# Mutational analysis of a nanobody against a phasin domain-containing protein

The starting design is a 126-residue nanobody (VHH) that sits against a helical surface of its target, a phasin domain-containing protein from Alphaproteobacteria.

Target sequence: MADPIYQVPNEVRDFAEKSVEQARKAFEGFAGAAHKALHSSSDLPLVPSEAKDMGAKAFSYAEANVNAAFDLAQKLVHAKDPQEVFQLQSEFVKTQLNSIQEQTKELGAAFQRVTTKKT

Starting design: QVQLVESGGGLVQAGGSLRLSCAVSGRSFSSFSMGWFRQAPGKEREFVAGIQKYDDSTYVADSAKGRFTISRDNAKNSVYLQMDSLKPEDTALYYCAASRYYSPTGKIKEEQFSYWGQGTQVTVSS

Computed backbone of the complex, before any changes:
């Protein structure tokens, strides 16, 4: 009797979920530390404020994209069949395309502020 | 894995005050931006106030500006909504919500809130 590819034991599923959670925790620690370093109590006086704002936005969007990937990974751990896997991936792609379009617009506006300061 | 439990709702006379609390269970409370939403009978759910992770920046809806204050206590894993100068139009079911997002523009979209409480009723009588 062959085991179905999508019939994983609960122990394997629990291990995969804990692995995703541990990776997310590590990322959250890194992201918090990086955010704190970018916004430490003293501003760097050689960097214009518009450039600092653009960098903060870029970091925030990168964090958001990583969080979305972790959300997908967590959902995939609990997927029960190939149809659900396809649906979850399709929803992720659609959502991420919309998010990246918004992020590109916001970063473009922030970049424009950096370049128009000279005028 | 993240559970939100609202409390502090009740009946209050117009002009009175209430403080809503939202207890957040689970891991890393400080990894979330938090928000309060409300829904009156027959109306769409609307944003009330939010407080973002990292810098505790806040945003309050125009209808509540100057009257409501959002705050958080990371030691108690709790978010608070202080509601002053309450009006009968503030009567609604108030929801606590959590998001992993941080908005550089100051406002997190409703669809970016992934966890929701069951709500606490606030009733303001005239």
């Amino acid at each position: 009797m062959a085991d179905p590819i999508y019939q994983v034991p609960n122990e394997v599923r629990d291990f995969a979920e804990k692995s995703v959670e541990q990776a997310r925790k590590a990322f959250e620690g890194f992201a918090g530390a990086a955010h704190k370093a970018l916004h430490s109590s003293s501003d760097l006086p050689l960097v214009p404020s518009e450039a600092k704002d653009m960098g903060a936005k870029a970091f925030s969007y990168a964090e958001a994209n990583v969080n979305a990937a972790f959300d997908l990974a967590q959902k995939l751990v609990h997927a029960k069949d190939p149809q659900e896997v396809f649906q979850l991936q399709s929803e992720f792609v659609k959502t991420q395309l919309n998010s990246i379009q918004e992020q590109t617009k916001e970063l473009g506006a922030a970049f424009q502020r950096v370049t128009t300061k000279k005028t | 894995q993240v559970q939100l439990v609202e409390s502090g709702g009740g009946l209050v006379q117009a002009g009175g005050s209430l403080r809503l609390s939202c207890a957040v269970s689970g891991r890393s409370f400080s990894s979330f931006s938090m928000g309060w939403f409300r829904q009156a009978p027959g109306k769409e759910r609307e944003f009330v106030a939010g407080i973002q992770k990292y810098d505790d920046s806040t945003y309050v809806a125009d209808s509540a500006k100057g009257r409501f204050t959002i705050s958080r206590d990371n030691a108690k894993n709790s978010v608070y909504l202080q509601m002053d100068s309450l009006k009968p139009e503030d009567t609604a079911l108030y929801y606590c919500a959590a998001s992993r997002y941080y908005s550089p523009t100051g406002k997190i979209k409703e669809e970016q809130f992934s966890y929701w409480g069951q709500g606490t009723q606030v009733t303001v009588s005239s």

Numbering is sequential along each chain and follows no antibody scheme. From the binder's CDR1 loop, Arg27 forms a salt bridge with target Glu28. In CDR2, Lys53 and Tyr54 converge on target Glu63, and the tyrosine also rests against target His35. In CDR3, Arg100 lies against target Arg24 and Asn67, Tyr101 against target Ala64, and Pro104 against target Lys57, Ser60 and Tyr61, while Lys109 pairs with target Glu102. Framework Gln1 hydrogen-bonds to target Glu17 and Gln74.

All structures and binding outcomes here are computational estimates, and none has been measured. Each mutant is built on and compared with the best design so far, called the reference.

## 1. Tyr102 and Pro104

Checked in silico, phenylalanine in place of Tyr102 with alanine in place of Pro104 looks like a downgrade. In the reference, Tyr102 only grazes target His35 and Ser60, whereas Pro104 sits against target Lys57, Ser60 and Tyr61. The mutant has no reliable pose. Losing proline's packing and rigidity may be responsible, but the two mutations cannot be separated.

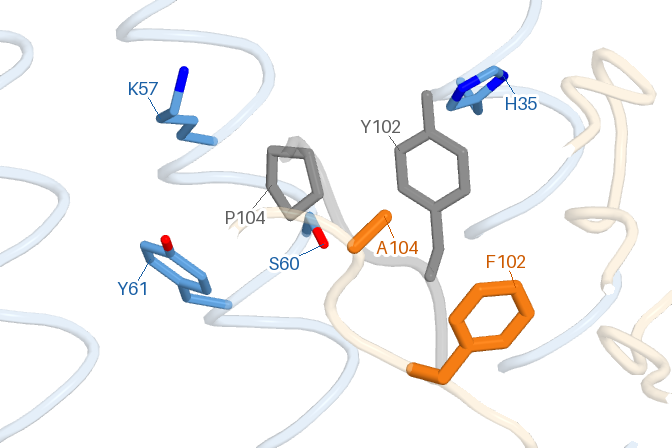
Phe102 and Ala104 laid onto the reference pose near target His35, Lys57, Ser60 and Tyr61, with old side chains gray, new ones orange and target residues blue. Throughout, dashed lines are the polar contacts of just the one model drawn; the text counts only contacts that most of the models share.

## 2. Tyr54 and Arg100

With asparagine in place of Tyr54 and lysine in place of Arg100, the binder's predicted hold on the target is weaker. Tyr54 offers a ring to target His35 and a hydrogen bond to Glu63, while Arg100 lies against target Arg24 and bonds to Asn67 through backbone. The new contacts are uncertain, but asparagine lacks the ring's reach, and lysine lacks the flat guanidinium group that can let arginines stack despite their charge.

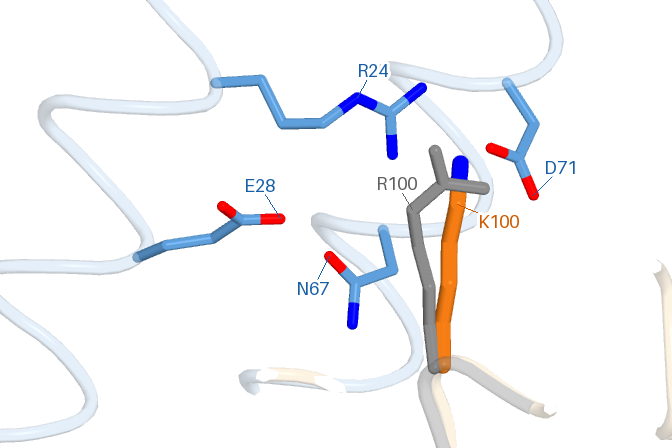
Lysine in place of Arg100, laid onto the reference pose near target Arg24, Glu28 and Asn67.

## 3. Tyr101 and Thr105

For asparagine in place of Tyr101 with tryptophan in place of Thr105, predicted affinity is greatly improved. Asn101 keeps the packing against target Ala64 and adds a hydrogen bond to target Asn67, suggesting that a compact amide suits this spot. Thr105 had only brushed target Lys57 and Glu106, and Trp105 makes no consistent contact. Binder Tyr54 also gains packing against target Gly32 and Phe59. Both mutations enter the reference, with their separate shares unresolved by this comparison.

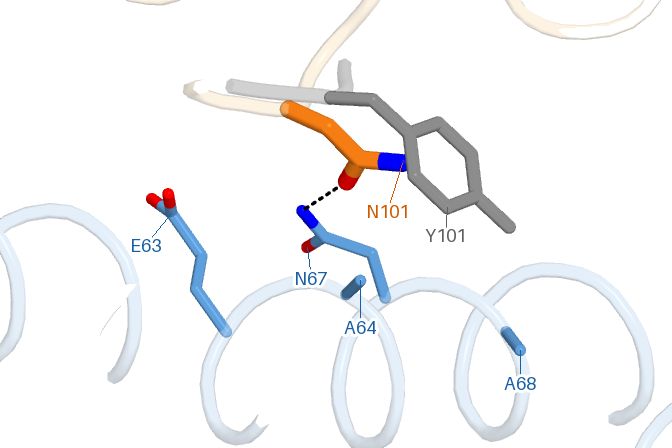
Asparagine in place of Tyr101, with target Glu63, Ala64 and Asn67.

## 4. Tyr102 and Pro104

The mutant with phenylalanine in place of Tyr102 and leucine in place of Pro104 is predicted to be strongly affinity-lowering. Tyr102 now makes backbone hydrogen bonds with target Ser60 and Glu63, while Pro104 scarcely reaches Ser60. No dependable pose emerges, so the cause could be the missing hydroxyl, an altered loop shape or both.

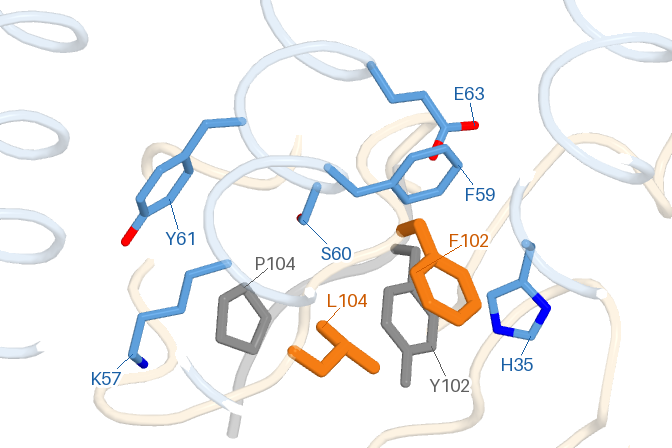
Phenylalanine and leucine in place of Tyr102 and Pro104, with target His35, Ser60 and Glu63.

## 5. Tyr102

Modeling suggests that, with isoleucine in place of Tyr102, the binder loses much of its affinity. The backbone hydrogen bonds with target Ser60 and Glu63 give way to a glancing contact with Ser60, and binder Arg27 loses contact with target Lys25. A branched aliphatic side chain may fail to seat the loop as tyrosine does.

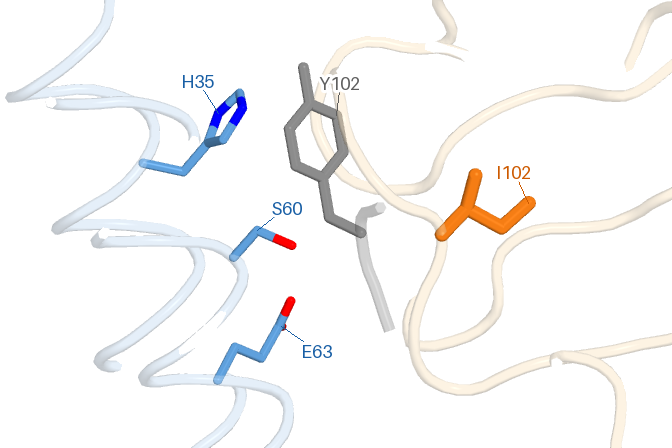
Isoleucine in place of Tyr102, with target His35, Ser60 and Glu63.

## 6. Arg100 and Ser103

In silico, glutamate in place of Arg100 with isoleucine in place of Ser103 looks like a major downgrade. Arg100 now forms a salt bridge with target Glu28 besides meeting Arg24 and Asn67, while Ser103 only skims target Ser60. The mutant cannot be placed with confidence. Repulsion from target Glu28 is plausible, although the isoleucine may also contribute.

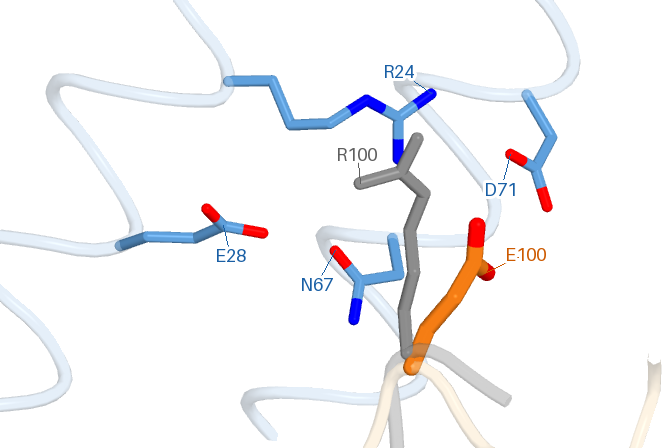
Glutamate in place of Arg100, with target Arg24, Glu28, Asn67 and Asp71.

## 7. Ser31

With asparagine in place of Ser31, the binder's computed hold on the target is essentially unchanged. Either residue at this CDR1 position hydrogen-bonds to target Glu28, which may explain the tolerance. Asparagine's added packing there brings no evident benefit, and the reference keeps serine.

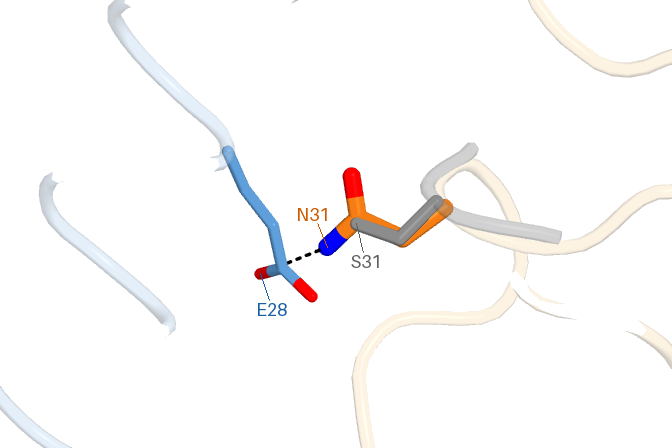
Asparagine in place of Ser31, with target Glu28.

## 8. Tyr54 and Asn101

For leucine in place of Tyr54 with tryptophan in place of Asn101, expected affinity is severely compromised. Tyr54 covers target Gly32, His35 and Phe59 and hydrogen-bonds to Glu63, while Asn101 bonds to target Asn67. Leucine has no polar side-chain group, and tryptophan may be too bulky beside target Ala64, but there is no trustworthy pose to confirm either explanation.

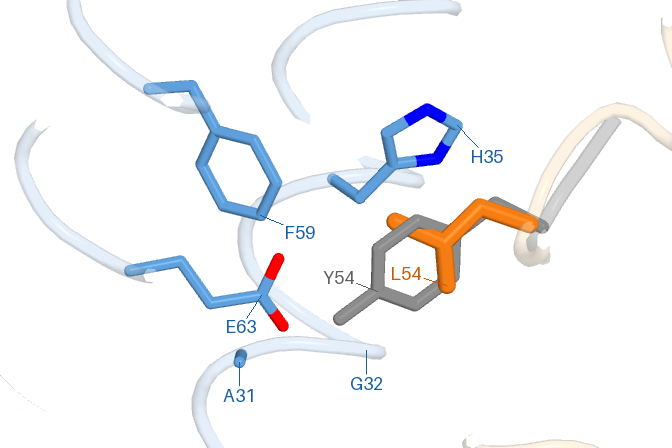
Leucine in place of Tyr54, laid onto the reference pose near target Gly32, His35, Phe59 and Glu63.

## 9. Lys53 and Pro104

Alanine in place of Lys53 with arginine in place of Pro104 is computed to be strongly affinity-lowering. Alanine cannot keep the salt bridge to target Glu63. Pro104 hardly meets target Ser60, but arginine could loosen the loop or repel nearby target Lys57. The mutant's placement is uncertain, and neither mutation can be singled out.

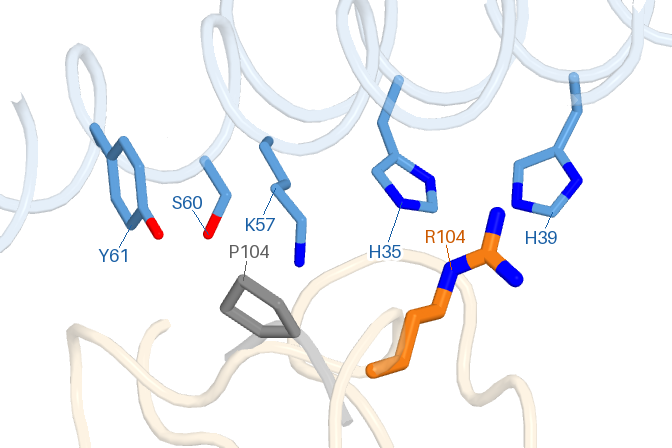
Arginine in place of Pro104, with target His35, Lys57, Ser60 and Tyr61.

## 10. Tyr54 and Asn101

Modeling suggests that, with phenylalanine in place of Tyr54 and tyrosine in place of Asn101, the binder suffers a large loss of affinity. The reference residues hydrogen-bond to target Glu63 and Asn67, respectively. Removing the hydroxyl of one and the amide of the other may cost these bonds, though no convincing complex is obtained.

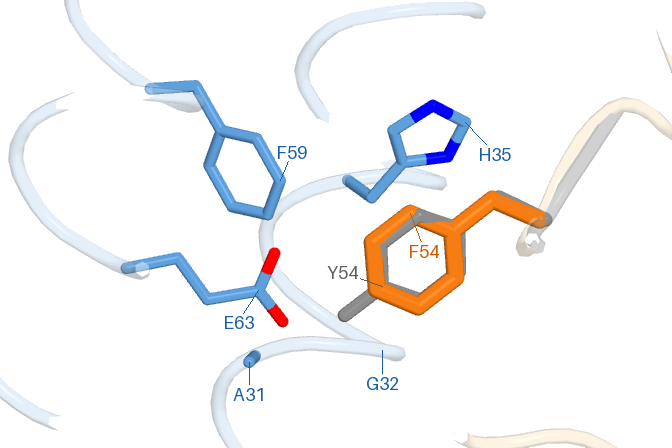
Phenylalanine in place of Tyr54, laid onto the reference pose near target His35, Phe59 and Glu63.

## 11. Ser103

Checked in silico, arginine in place of Ser103 looks like an upgrade. Serine grazes target Ser60 and arginine grazes Ser60 and Tyr61, so direct contact explains little. The benefit may come through neighboring residues: binder Tyr102 gains a hydrogen bond to target His35 and binder Trp105 settles against target Tyr61, although binder Arg27 loses its packing with target Lys25. Arg103 is carried forward.

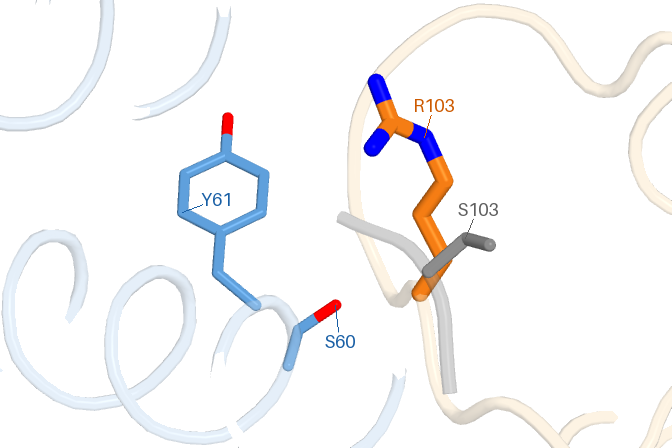
Arginine in place of Ser103, with target Ser60 and Tyr61.

## 12. Ile108 and Phe113

With proline in place of Ile108 and tyrosine in place of Phe113, the binder's predicted hold is stronger. Neither CDR3 position contacts the target consistently, before or after, and binder Tyr54 loses its packing against target Glu63 while keeping the hydrogen bond. The contacts do not explain the gain, which might reflect a better-organized loop. Both mutations join the reference.

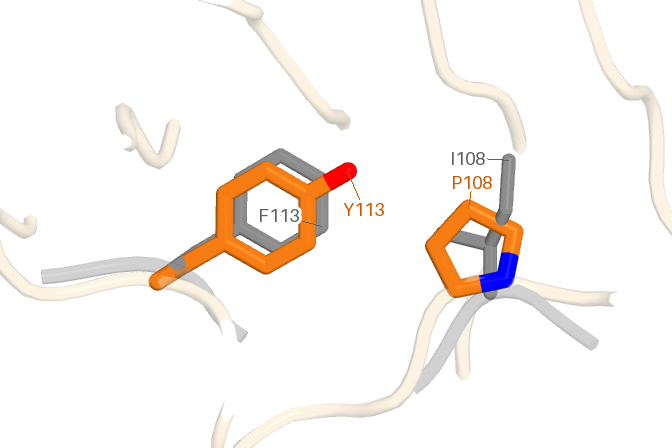
Proline and tyrosine in place of Ile108 and Phe113, with no target residue near enough to draw.

## 13. Lys53 and Arg100

For asparagine in place of Lys53 with lysine in place of Arg100, modeled affinity is heavily compromised. The reference residues form salt bridges with target Glu63 and Glu28, respectively. Neutral asparagine cannot replace the first, and lysine may not reproduce arginine's fit between target Arg24 and Glu28. The mutant's own contacts remain unresolved.

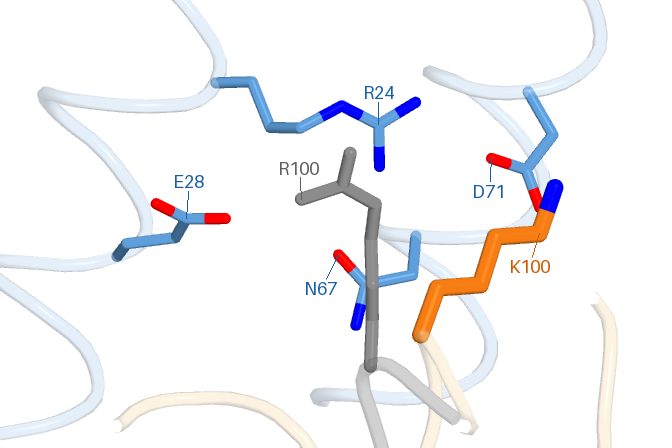
Lysine in place of Arg100, laid onto the reference pose near target Arg24, Glu28 and Asn67.

## 14. Gln52 and Trp105

Serine in place of Gln52 with aspartate in place of Trp105 is predicted to be sharply affinity-lowering. Position 52, in CDR2, has no lasting target contact in either form. Trp105 by now lies across target Lys57, Ser60 and Tyr61, whereas aspartate forms a salt bridge with Lys57 but approaches the like charge of target Asp53. Lost aromatic packing and repulsion probably outweigh that bridge and a new contact between binder Pro104 and target Ala56, though an effect of Ser52 is not excluded.

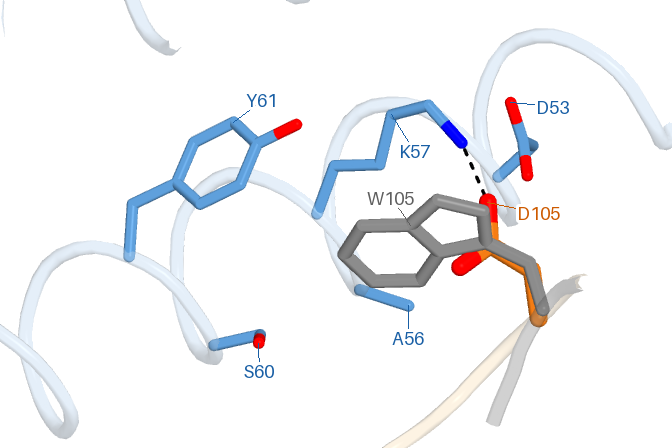
Aspartate in place of Trp105, with target Asp53, Lys57, Ser60 and Tyr61.

## 15. Tyr54 and Tyr102

Modeling suggests that, with isoleucine in place of Tyr54 and phenylalanine in place of Tyr102, affinity falls steeply. Both tyrosines now rest against target His35 and Phe59, and Tyr54 also covers target Ala31 and Gly32 and bonds to Glu63. The mutations may disrupt this shared aromatic patch, but they yield no credible pose to inspect.

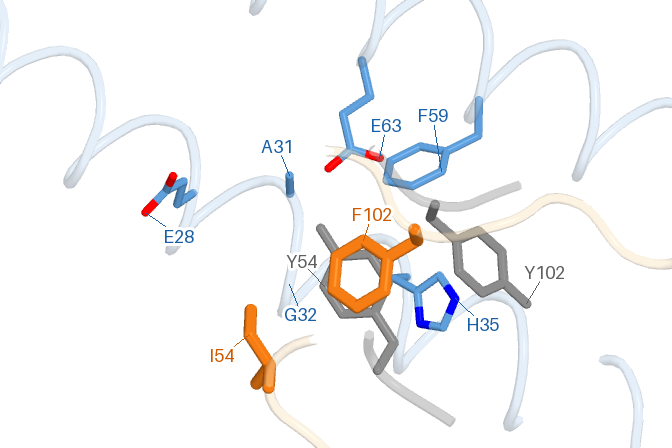
Isoleucine and phenylalanine in place of Tyr54 and Tyr102, with target His35, Phe59 and Glu63.

## 16. Asn101

In silico, tyrosine in place of Asn101 looks like a large downgrade. The restored tyrosine still meets target Ala64, but the hydrogen bond to target Asn67 disappears, as does the backbone bond between binder Tyr102 and target Glu63. Renewed contacts of binder Tyr54 with target Glu63 and binder Lys109 with target Glu102 do not compensate. This single reversion isolates the value of Asn101, which appears to help seat the adjoining backbone.

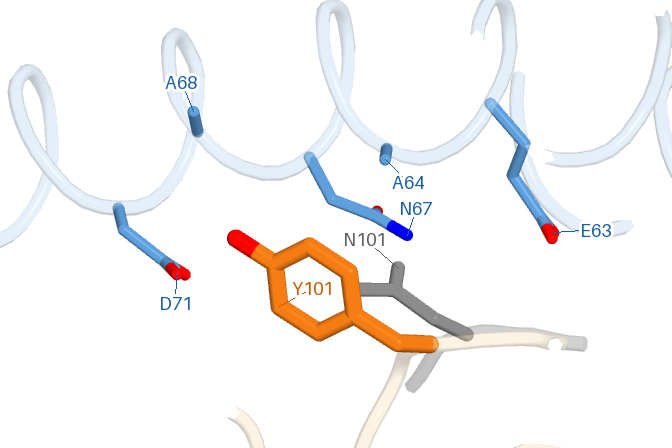
Tyrosine in place of Asn101, with target Glu63, Ala64 and Asn67.

## 17. Lys53 and Asn101

With arginine in place of Lys53 and lysine in place of Asn101, the binder's expected hold is far weaker. Arginine keeps the charge that pairs with target Glu63 but alters its geometry, and lysine may be too long for asparagine's place beside target Ala64 and Asn67. Without a well-defined pose, either could be responsible.

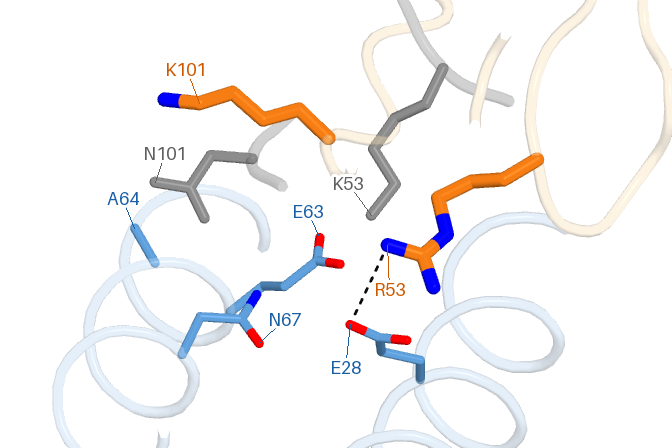
Arginine and lysine in place of Lys53 and Asn101, with target Glu63, Ala64 and Asn67.

## Final design and target preferences

The best design is mutant 12, which is predicted to bind far better than the start and has a confidently modeled interface. It carries Asn101, Arg103, Trp105, Pro108 and Tyr113, all in CDR3.

Final design: QVQLVESGGGLVQAGGSLRLSCAVSGRSFSSFSMGWFRQAPGKEREFVAGIQKYDDSTYVADSAKGRFTISRDNAKNSVYLQMDSLKPEDTALYYCAASRNYRPWGKPKEEQYSYWGQGTQVTVSS

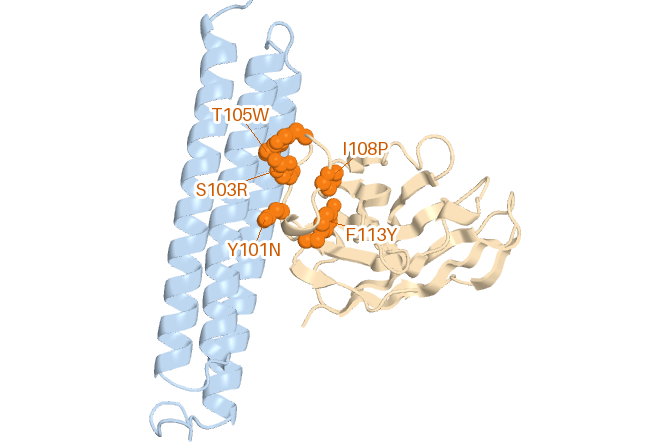
The whole final complex, with the target pale blue, the binder pale orange and side chains that differ from the start as orange spheres.

The predictions favor a binder that meets the target's glutamates with positive and polar side chains. Binder Lys53 and Tyr54 engage target Glu63, while binder Arg100 and Ser31 engage target Glu28, with asparagine serving about as well at position 31. They also favor aromatic coverage of the helices, with binder Tyr54 and Tyr102 over target His35 and Phe59, and binder Trp105 over target Lys57, Ser60 and Tyr61.

Single mutations give the clearest guidance: a compact amide over tyrosine at binder position 101, facing target Asn67, tyrosine over isoleucine at 102, and arginine over serine at 103. Support for Lys53, Tyr54, Arg100, Pro104 and Trp105 comes only from paired mutations, as does that for Pro108 and Tyr113, which seem to act indirectly. Within that limit, the predictions argue against acidic residues at 100 or 105, long or bulky residues at 101, and replacing Pro104. Even conservative exchanges, between lysine and arginine at 53 or 100 or from tyrosine to phenylalanine at 54 or 102, occur only in mutants predicted to bind less well.